# A minibinder for a MarR family regulator, change by change

The target was a DNA-binding transcriptional regulator of the MarR family, from Bacteroidota.

Target sequence: MKSNEFTIDYHLRSTWLAVQKMFNEQAAQFNSTMVMGFTLLSIDPKSGTPSTSLGPKMGIEPTSLSRTLKNLEERGLIARKPNPEDGRSVLIILTDEGLKMRDVSKQVVLKFNEAINEKITAEEMSIFLKVIQKVNSITSDKKLFNKNKEPQF

Starting minibinder: SRKEELERQFAVLAKKFNDTRRKLQRAKMQEAILGSSEEIRETIKALEEQLDVLRKQMREVQEDLIDEQ

Structure prediction before any mutation:
């Protein structure tokens, strides 16, 4: 039985898990993970990035980000410097090896998107993005669960 | 913003890519139906070269988009 096959949340979750699995399998060839690769891509290669900016940028919790940054530092991929503009955050800088691994991560993401470009037309992508924007608007609608006739969540 | 300009640029390139790909498909169909000729072969080769140029341009824009995340 294929229950929930037609719900938007089922498809979003299923597709994201497949993408996540694919990226983790590719990253494993370099003793890395999708999250490590995505973290490296979120760091500015020239000026670095404040640690306080990375969590919101990546949509992950501060404790999970802290663990990821510790692992990257232990592997010699990043360094931490005092942030001269904000003493309560550190500036995350890519090392030479971090820059190399960032480029590896970028090439993996590019290869996936090049395959997407070959299979999905610009028109299909435009429609998909409009659908995603509508879904995002619904998730932000405070009135969705505030009706008197139905249970409030 | 730089990200919005890159996205606009990519959309233009992607439309050109899809249009060129459709032209190539039609030229290959004509060759299959009507037989090969120098004119058809030259048209197919030019369209394939144009697709390769567009692929490179799209890759360059997507590389910049990844860096703008």

Every structure described here, and every rise, fall or lack of change in binding, was computed rather than measured.

## Trial 1: Ile66Val

Ile66, on the binder's second helix, rested against target residues Leu41, Lys106, Val109 and Leu110. Shortening it to valine brought a large predicted loss, and the starting design remained the baseline. The variant could not be placed reliably on the target. Valine keeps isoleucine's branching but lacks a carbon, so this mostly nonpolar patch probably needed the longer reach.

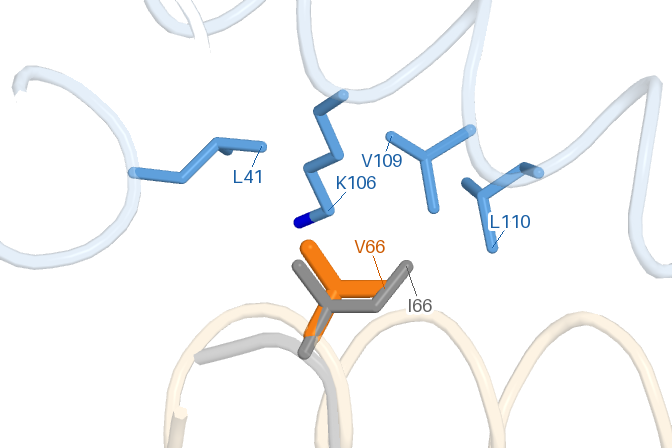
Ile66Val, with the old side chain in gray, the new one in orange, and target residues Leu41, Lys106, Val109 and Leu110 in blue. Throughout, dashed lines are the polar contacts of just the one model drawn; the text goes by what most predictions agree on, which may be fewer bonds.

## Trial 2: Gln69Ser

Serine replaced the binder's terminal Gln69, whose backbone formed a hydrogen bond with the target's Lys57. Computed binding went down, and glutamine stayed. No dependable arrangement of the complex emerged. Since serine offers the same backbone groups, the original contact did not explain the loss.

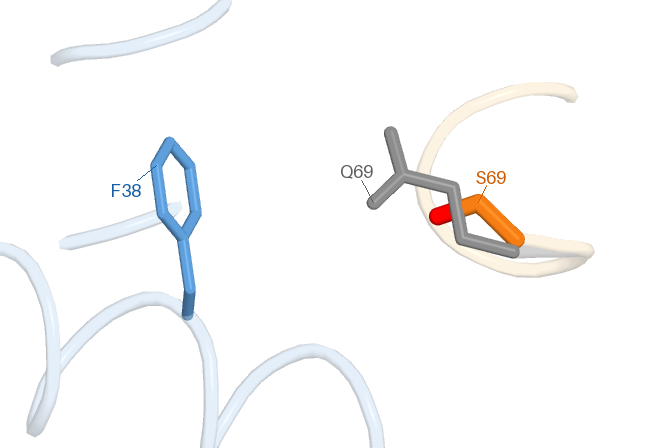
Gln69Ser, shown with the target's Phe38.

## Trial 3: Gln62Thr

Gln62, on the binder's second helix, was hydrogen-bonded to the target's Asn117. With threonine there, predicted affinity was higher, and the variant became the baseline.

Thr62 gave up that bond and settled against the target's Leu110, a contact suited to its methyl group. Next door, the binder's Glu63 lost both an unfavorable approach to target Asp103 and a salt bridge with target Lys106. The new packing or the eased repulsion may have helped in this particular design, but their effects could not be separated.

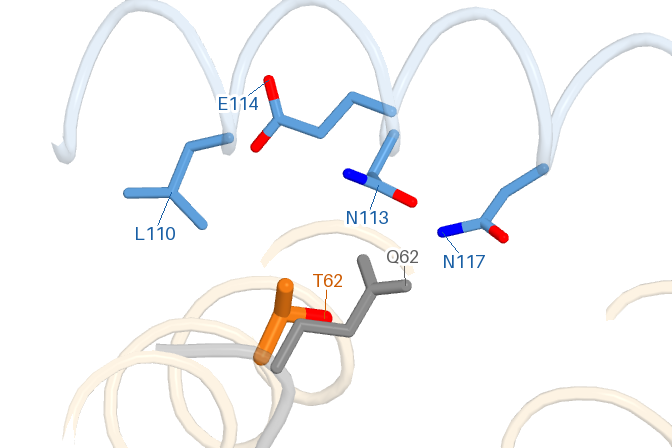
Gln62Thr among target residues Leu110, Asn113, Glu114 and Asn117.

## Trial 4: Arg59Lys

The binder's Arg59, also on the second helix, lay against target Leu110 and Glu114, forming a salt bridge with the latter and a hydrogen bond with target Gln107. Lysine in its place made a far poorer predicted binder and was not kept. Only the Leu110 contact survived. Positive charge alone was apparently insufficient: arginine's flat guanidinium group can span partners that lysine's compact amine cannot.

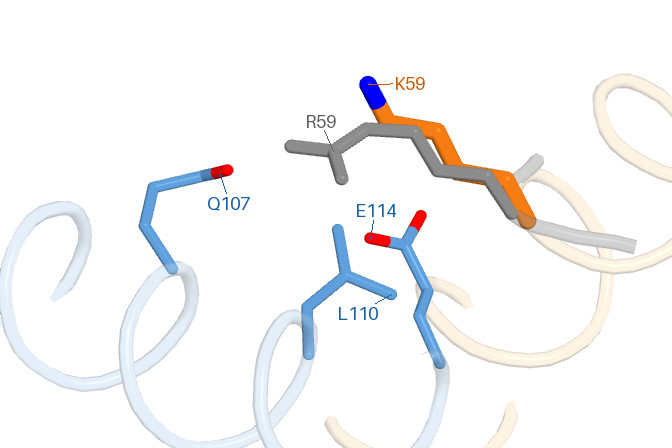
Arg59Lys beside the target's Gln107, Leu110 and Glu114.

## Trial 5: Met58His

Met58 extended from the binder's second helix to lie against the target's Asn117. The change to histidine was predicted to diminish binding greatly, so the baseline stood. The variant's position on the target was uncertain. A rigid, polar ring may have been unable to follow the surface as flexible methionine did.

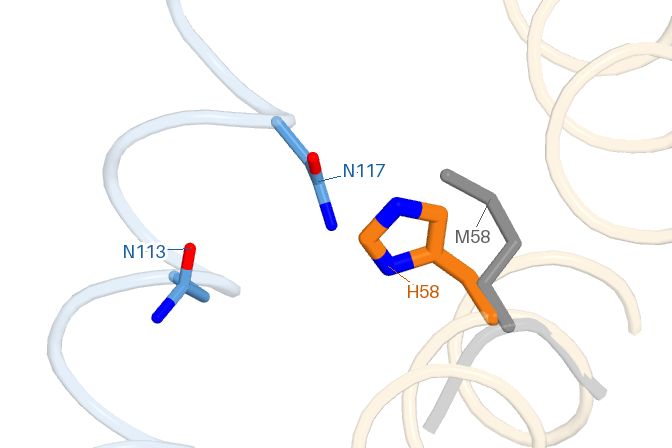
Met58His, superimposed on the earlier design's pose, with target residues Asn113 and Asn117.

## Trial 6: Phe10Gln

Phe10, on the binder's first helix, only grazed the target's Asn117. When it became glutamine, computed binding dropped steeply, and the change was discarded. No trustworthy model of the complex resulted, and so faint a contact hardly accounted for the loss. The ring may have supported the binder's own fold near the interface.

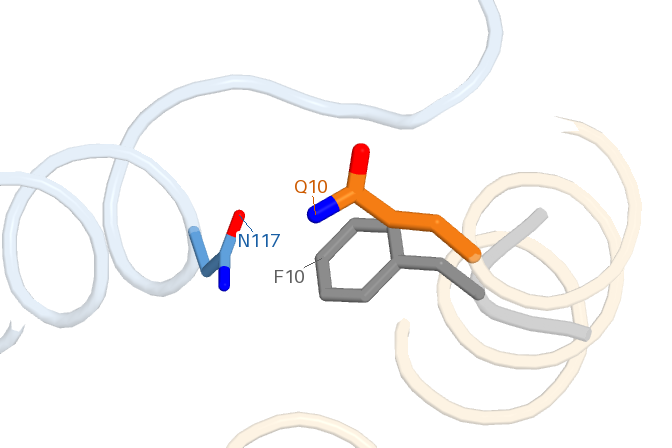
Phe10Gln near the target's Asn117.

## Trial 7: Gln69Asp

Aspartate was substituted for the binder's Gln69, whose backbone had bonded to target Lys57 in the starting design. Predicted affinity was much lower, and glutamine was again retained. The binding geometry was unresolved, leaving the cause open. Both serine and aspartate shortened the side chain, and an added negative charge beside the terminal carboxylate may have carried a further cost.

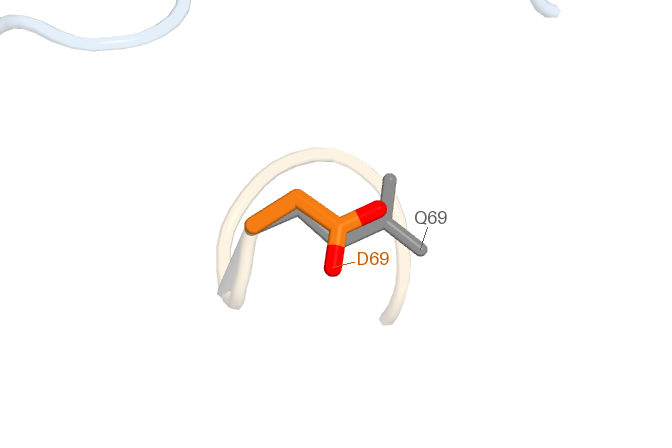
Gln69Asp, with no target residue near enough to be drawn.

## Trial 8: Leu47Ala

Leu47, on the binder's second helix, had no lasting contact with the target. Trimming it to alanine left computed binding about level, and the baseline kept leucine. Ala47 likewise stayed clear of the target. Alanine suits helices well, and the lost bulk seemed to matter little to the interface.

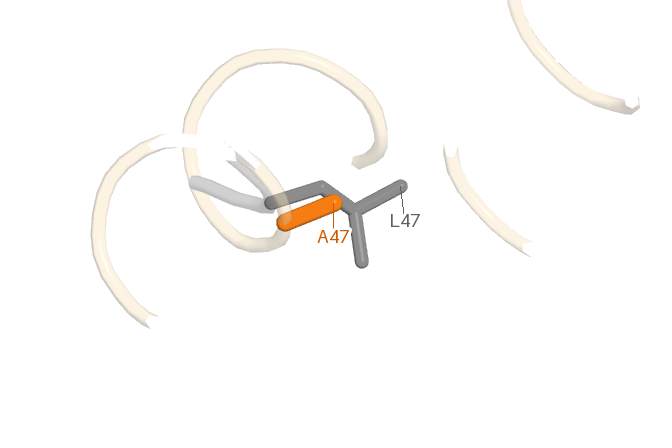
Leu47Ala, with no target residue in drawing range.

## Trial 9: Ile66Val

Valine again replaced the binder's Ile66, now alongside Thr62, at the patch formed by target Leu41, Lys106, Val109 and Leu110. The predicted loss was once more large, and isoleucine stayed. As before, the variant had no reliable placement. The same result in a second background supported the inference that this patch needed to be filled closely.

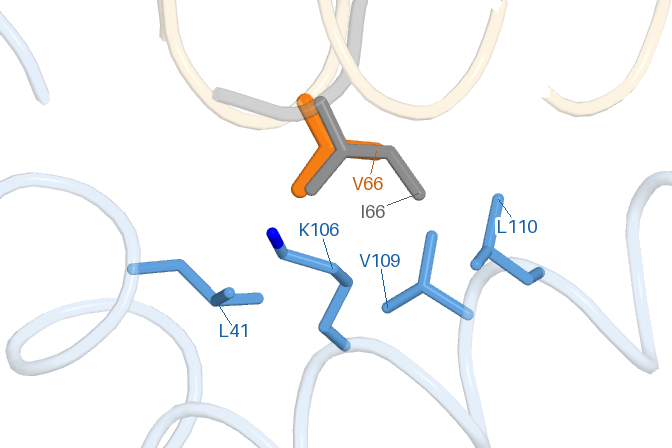
Ile66Val facing target residues Leu41, Lys106, Val109 and Leu110.

## Trial 10: Asn18Gln

Asn18, on the binder's first helix, touched target Thr121 and formed a hydrogen bond with the backbone of target Ala122. Lengthening it to glutamine gave a poorer predicted binder, which was set aside. Gln18 still met Thr121 but lost the hydrogen bond. A backbone partner has little freedom to adjust, so the extra methylene probably carried the amide out of position.

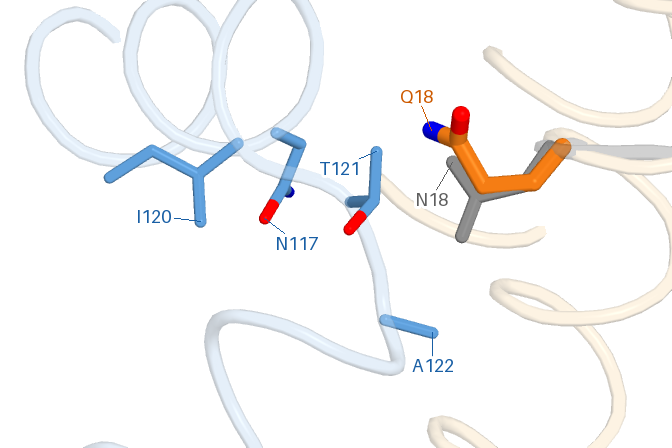
Asn18Gln with the target's Asn117, Ile120, Thr121 and Ala122.

## Trial 11: Phe17His

Histidine took the place of Phe17, a first-helix residue of the binder that brushed target Asn117 and Glu118. Computed binding went down, and the baseline was unchanged. His17 formed a hydrogen bond with Glu118, while the binder's Arg21 lost its salt bridge to that same residue. The new bond may have competed with an existing interaction while sacrificing phenylalanine's nonpolar bulk.

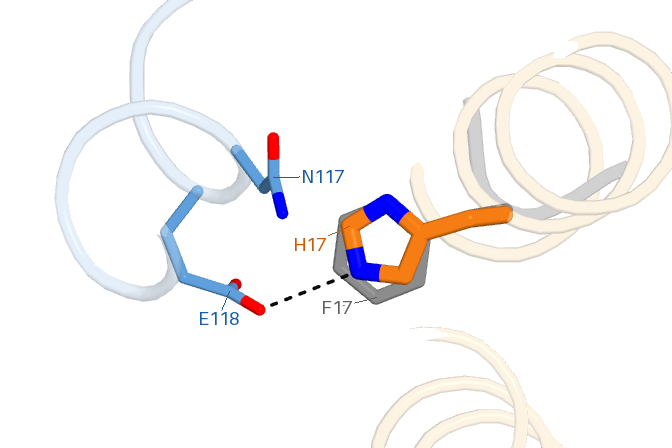
Phe17His beside target residues Asn117 and Glu118.

## Trial 12: Ala14Phe

Ala14, on the binder's first helix, scarcely reached the target's Ala122. Phenylalanine at this position was predicted to boost binding and was carried forward. Its ring lay against target Asn117, Thr121 and Ala122, around the short loop between two helices. It probably filled space that alanine had left open, burying more surface without displacing other contacts.

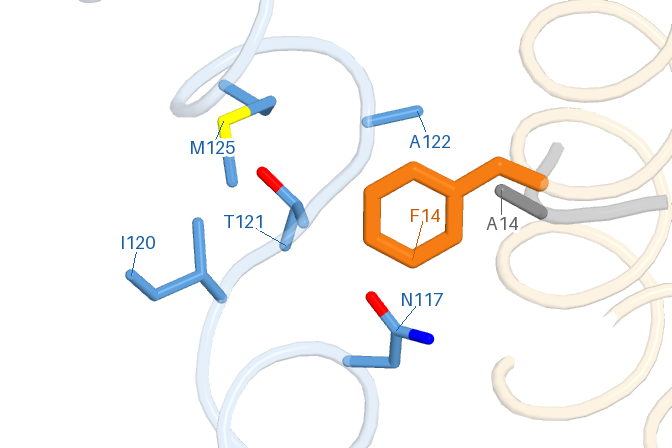
Ala14Phe with the target's Asn117, Ile120, Thr121, Ala122 and Met125.

## Trial 13: Met58Thr

The binder's Met58, which leaned on target Asn117, was changed to threonine. Predicted affinity was lower than that of the new baseline, so methionine remained. Thr58 made only glancing contact with Asn117. Together with the histidine result, this suggested that the position called for both length and flexibility.

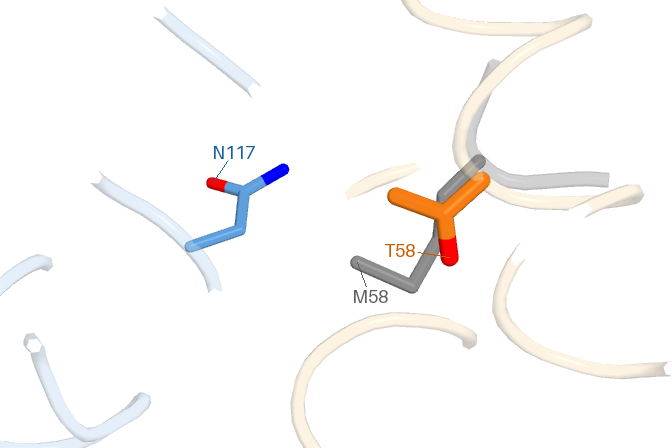
Met58Thr opposite the target's Asn117.

## Trial 14: Lys15Tyr

Lys15, on the binder's first helix, made marginal contact with target Ala122. Exchanging it for tyrosine had no clear effect on predicted affinity, and the change was not adopted. Tyr15 did lie against the target's Ala122 and Glu123. That packing may have been too exposed to help, or offset by the removal of a positive charge near the glutamate.

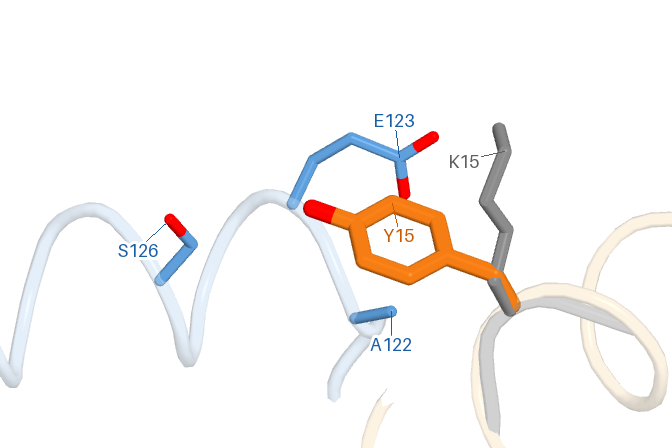
Lys15Tyr near target residues Ala122, Glu123 and Ser126.

## Trial 15: Arg59Val

Valine replaced the binder's Arg59, the partner of target Gln107, Leu110 and Glu114. The result was a predicted loss, and arginine was kept. Val59 still touched Leu110 and Glu114 but could supply neither a hydrogen bond nor a salt bridge. Lysine had also lost those polar links, making them a likely common cause. Valine's remaining contact with Glu114 may have softened its loss, although the two trials had different baselines.

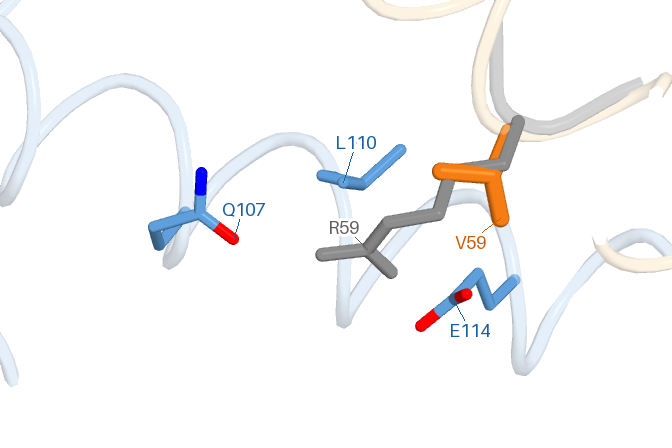
Arg59Val with the target's Gln107, Leu110 and Glu114.

## Trial 16: Asn18Arg

The binder's Asn18, which contacted target Thr121 and bonded to the backbone of target Ala122, became arginine. Computed binding fell sharply, and the baseline held. Like glutamine, Arg18 kept the Thr121 contact without the backbone bond. It probably overshot that partner, and its greater bulk and charge may have been harder still to accommodate.

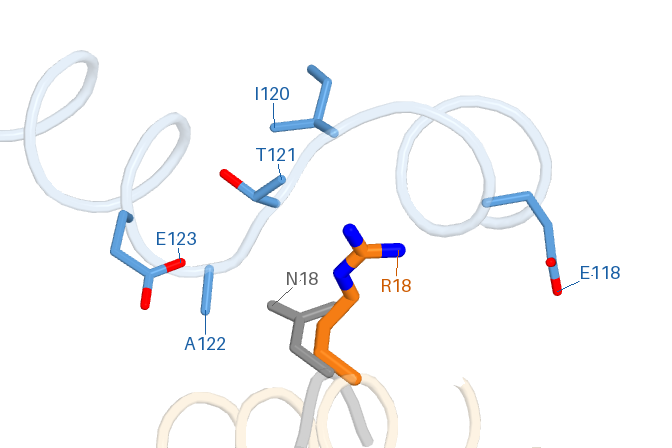
Asn18Arg among target residues Glu118, Ile120, Thr121, Ala122 and Glu123.

## Trial 17: Thr62Tyr

Tyrosine was introduced at the binder's Thr62, which sat against target Leu110. This variant was a much poorer predicted binder and went no further. Its placement on the target was too uncertain to assign contacts. A large, rigid ring plausibly did not fit where the binder and target helices approached each other.

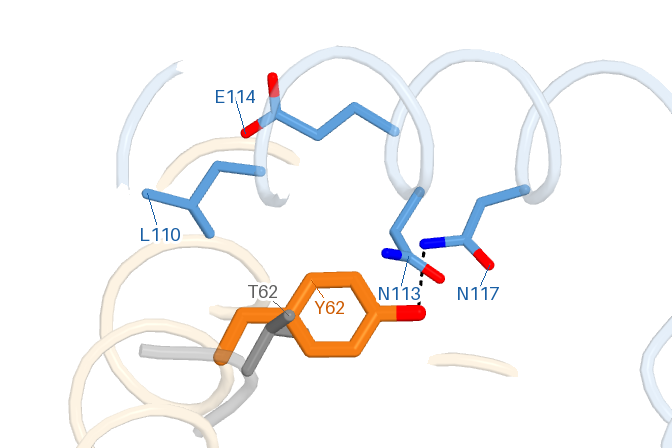
Thr62Tyr facing the target's Leu110, Asn113, Glu114 and Asn117.

## Trial 18: Asn18Thr

Threonine replaced the binder's Asn18, which met target Thr121 and the backbone of target Ala122. Computed binding went up, and the change joined the baseline.

Thr18 preserved both the packing and the backbone hydrogen bond. Nearby, the binder's Arg21 gained hydrogen bonds to the backbones of target Asn117 and Ile120 while losing its salt bridge with target Glu118. Unlike the longer replacements, a short hydroxyl-bearing side chain apparently matched the distance to Ala122, and it may have left Arg21 room to approach the loop.

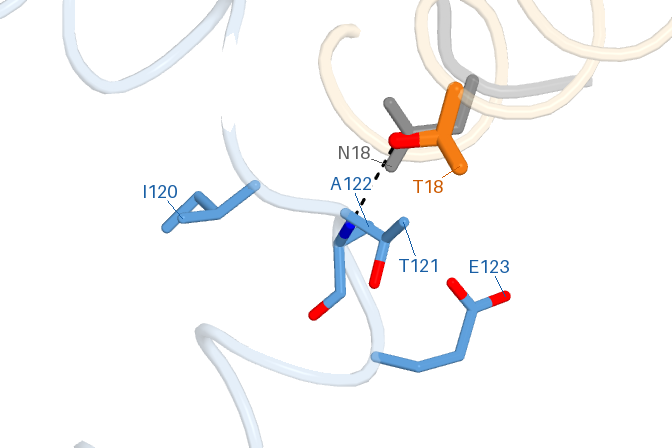
Asn18Thr beside target residues Ile120, Thr121, Ala122 and Glu123.

## Trial 19: Thr62Gln

The binder's Thr62, in contact with target Leu110, was returned to the original glutamine. Predicted affinity was essentially unchanged, and the baseline retained threonine. Gln62 recovered its hydrogen bond to target Asn117. Elsewhere, binder Arg59 gained packing against target Glu114, and binder Arg21 lost packing against target Glu118. These exchanges may have balanced out, suggesting that threonine's earlier advantage depended on the surrounding sequence.

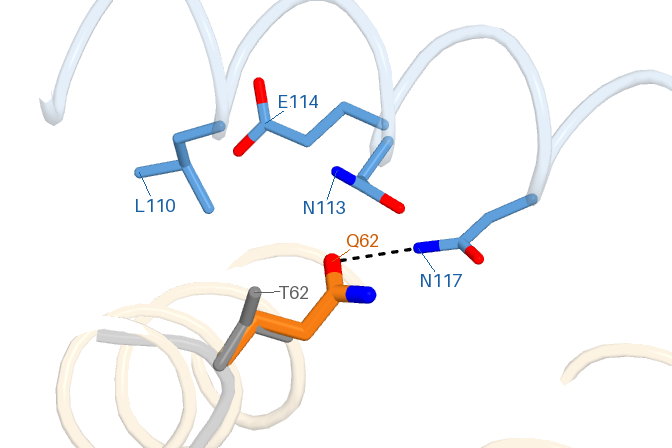
Thr62Gln with the target's Leu110, Asn113, Glu114 and Asn117.

## The best design

The best design carried Ala14Phe + Asn18Thr + Gln62Thr. It was a far better predicted binder than the starting design, and its interface was modelled with confidence.

Final sequence: SRKEELERQFAVLFKKFTDTRRKLQRAKMQEAILGSSEEIRETIKALEEQLDVLRKQMREVTEDLIDEQ

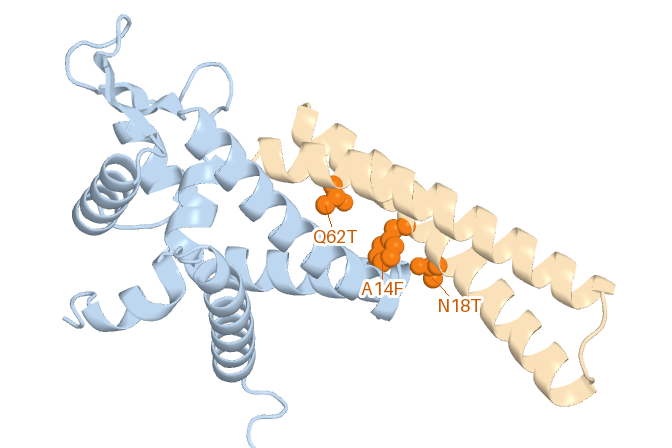
The whole final complex, with the target in pale blue, the binder in pale orange and the side chains that differ from the start as orange spheres.

## What the target wants from a binder

The predictions favored well-fitted nonpolar side chains at both ends of the site. At one end, binder Ile66 covered target Leu41, Lys106, Val109 and Leu110, where even valine was a poor substitute. At the other, the aromatic ring of binder Phe14 spread across target Asn117, Ile120, Thr121, Ala122 and Met125 in the final model.

Between these patches, they favored a long, flexible methionine at binder position 58 against target Asn117, and arginine at 59 to cross target Leu110 and pair with Glu114. Binder position 62 accepted threonine or glutamine. Beside the target loop, binder position 18 called for a short polar side chain able to bond to the Ala122 backbone, with threonine the best of those tried.

Salt bridges bordered the final interface, joining binder Lys15 and Arg22 to target Glu123, binder Arg55 to target Glu118, and binder Asp67 to target Arg102 and Lys106. Of these binder residues only Lys15 was varied, with little predicted effect.

In the binder, the predictions disfavored long side chains at 18, a bulky ring at 62, and shorter ones at 58, 59 or 66. They also argued against polar replacements for Phe10 and Phe17 and against serine or aspartate at 69, although all three positions had little direct contact with the target. Added contacts alone, as with His17 and Tyr15, did not ensure a predicted gain.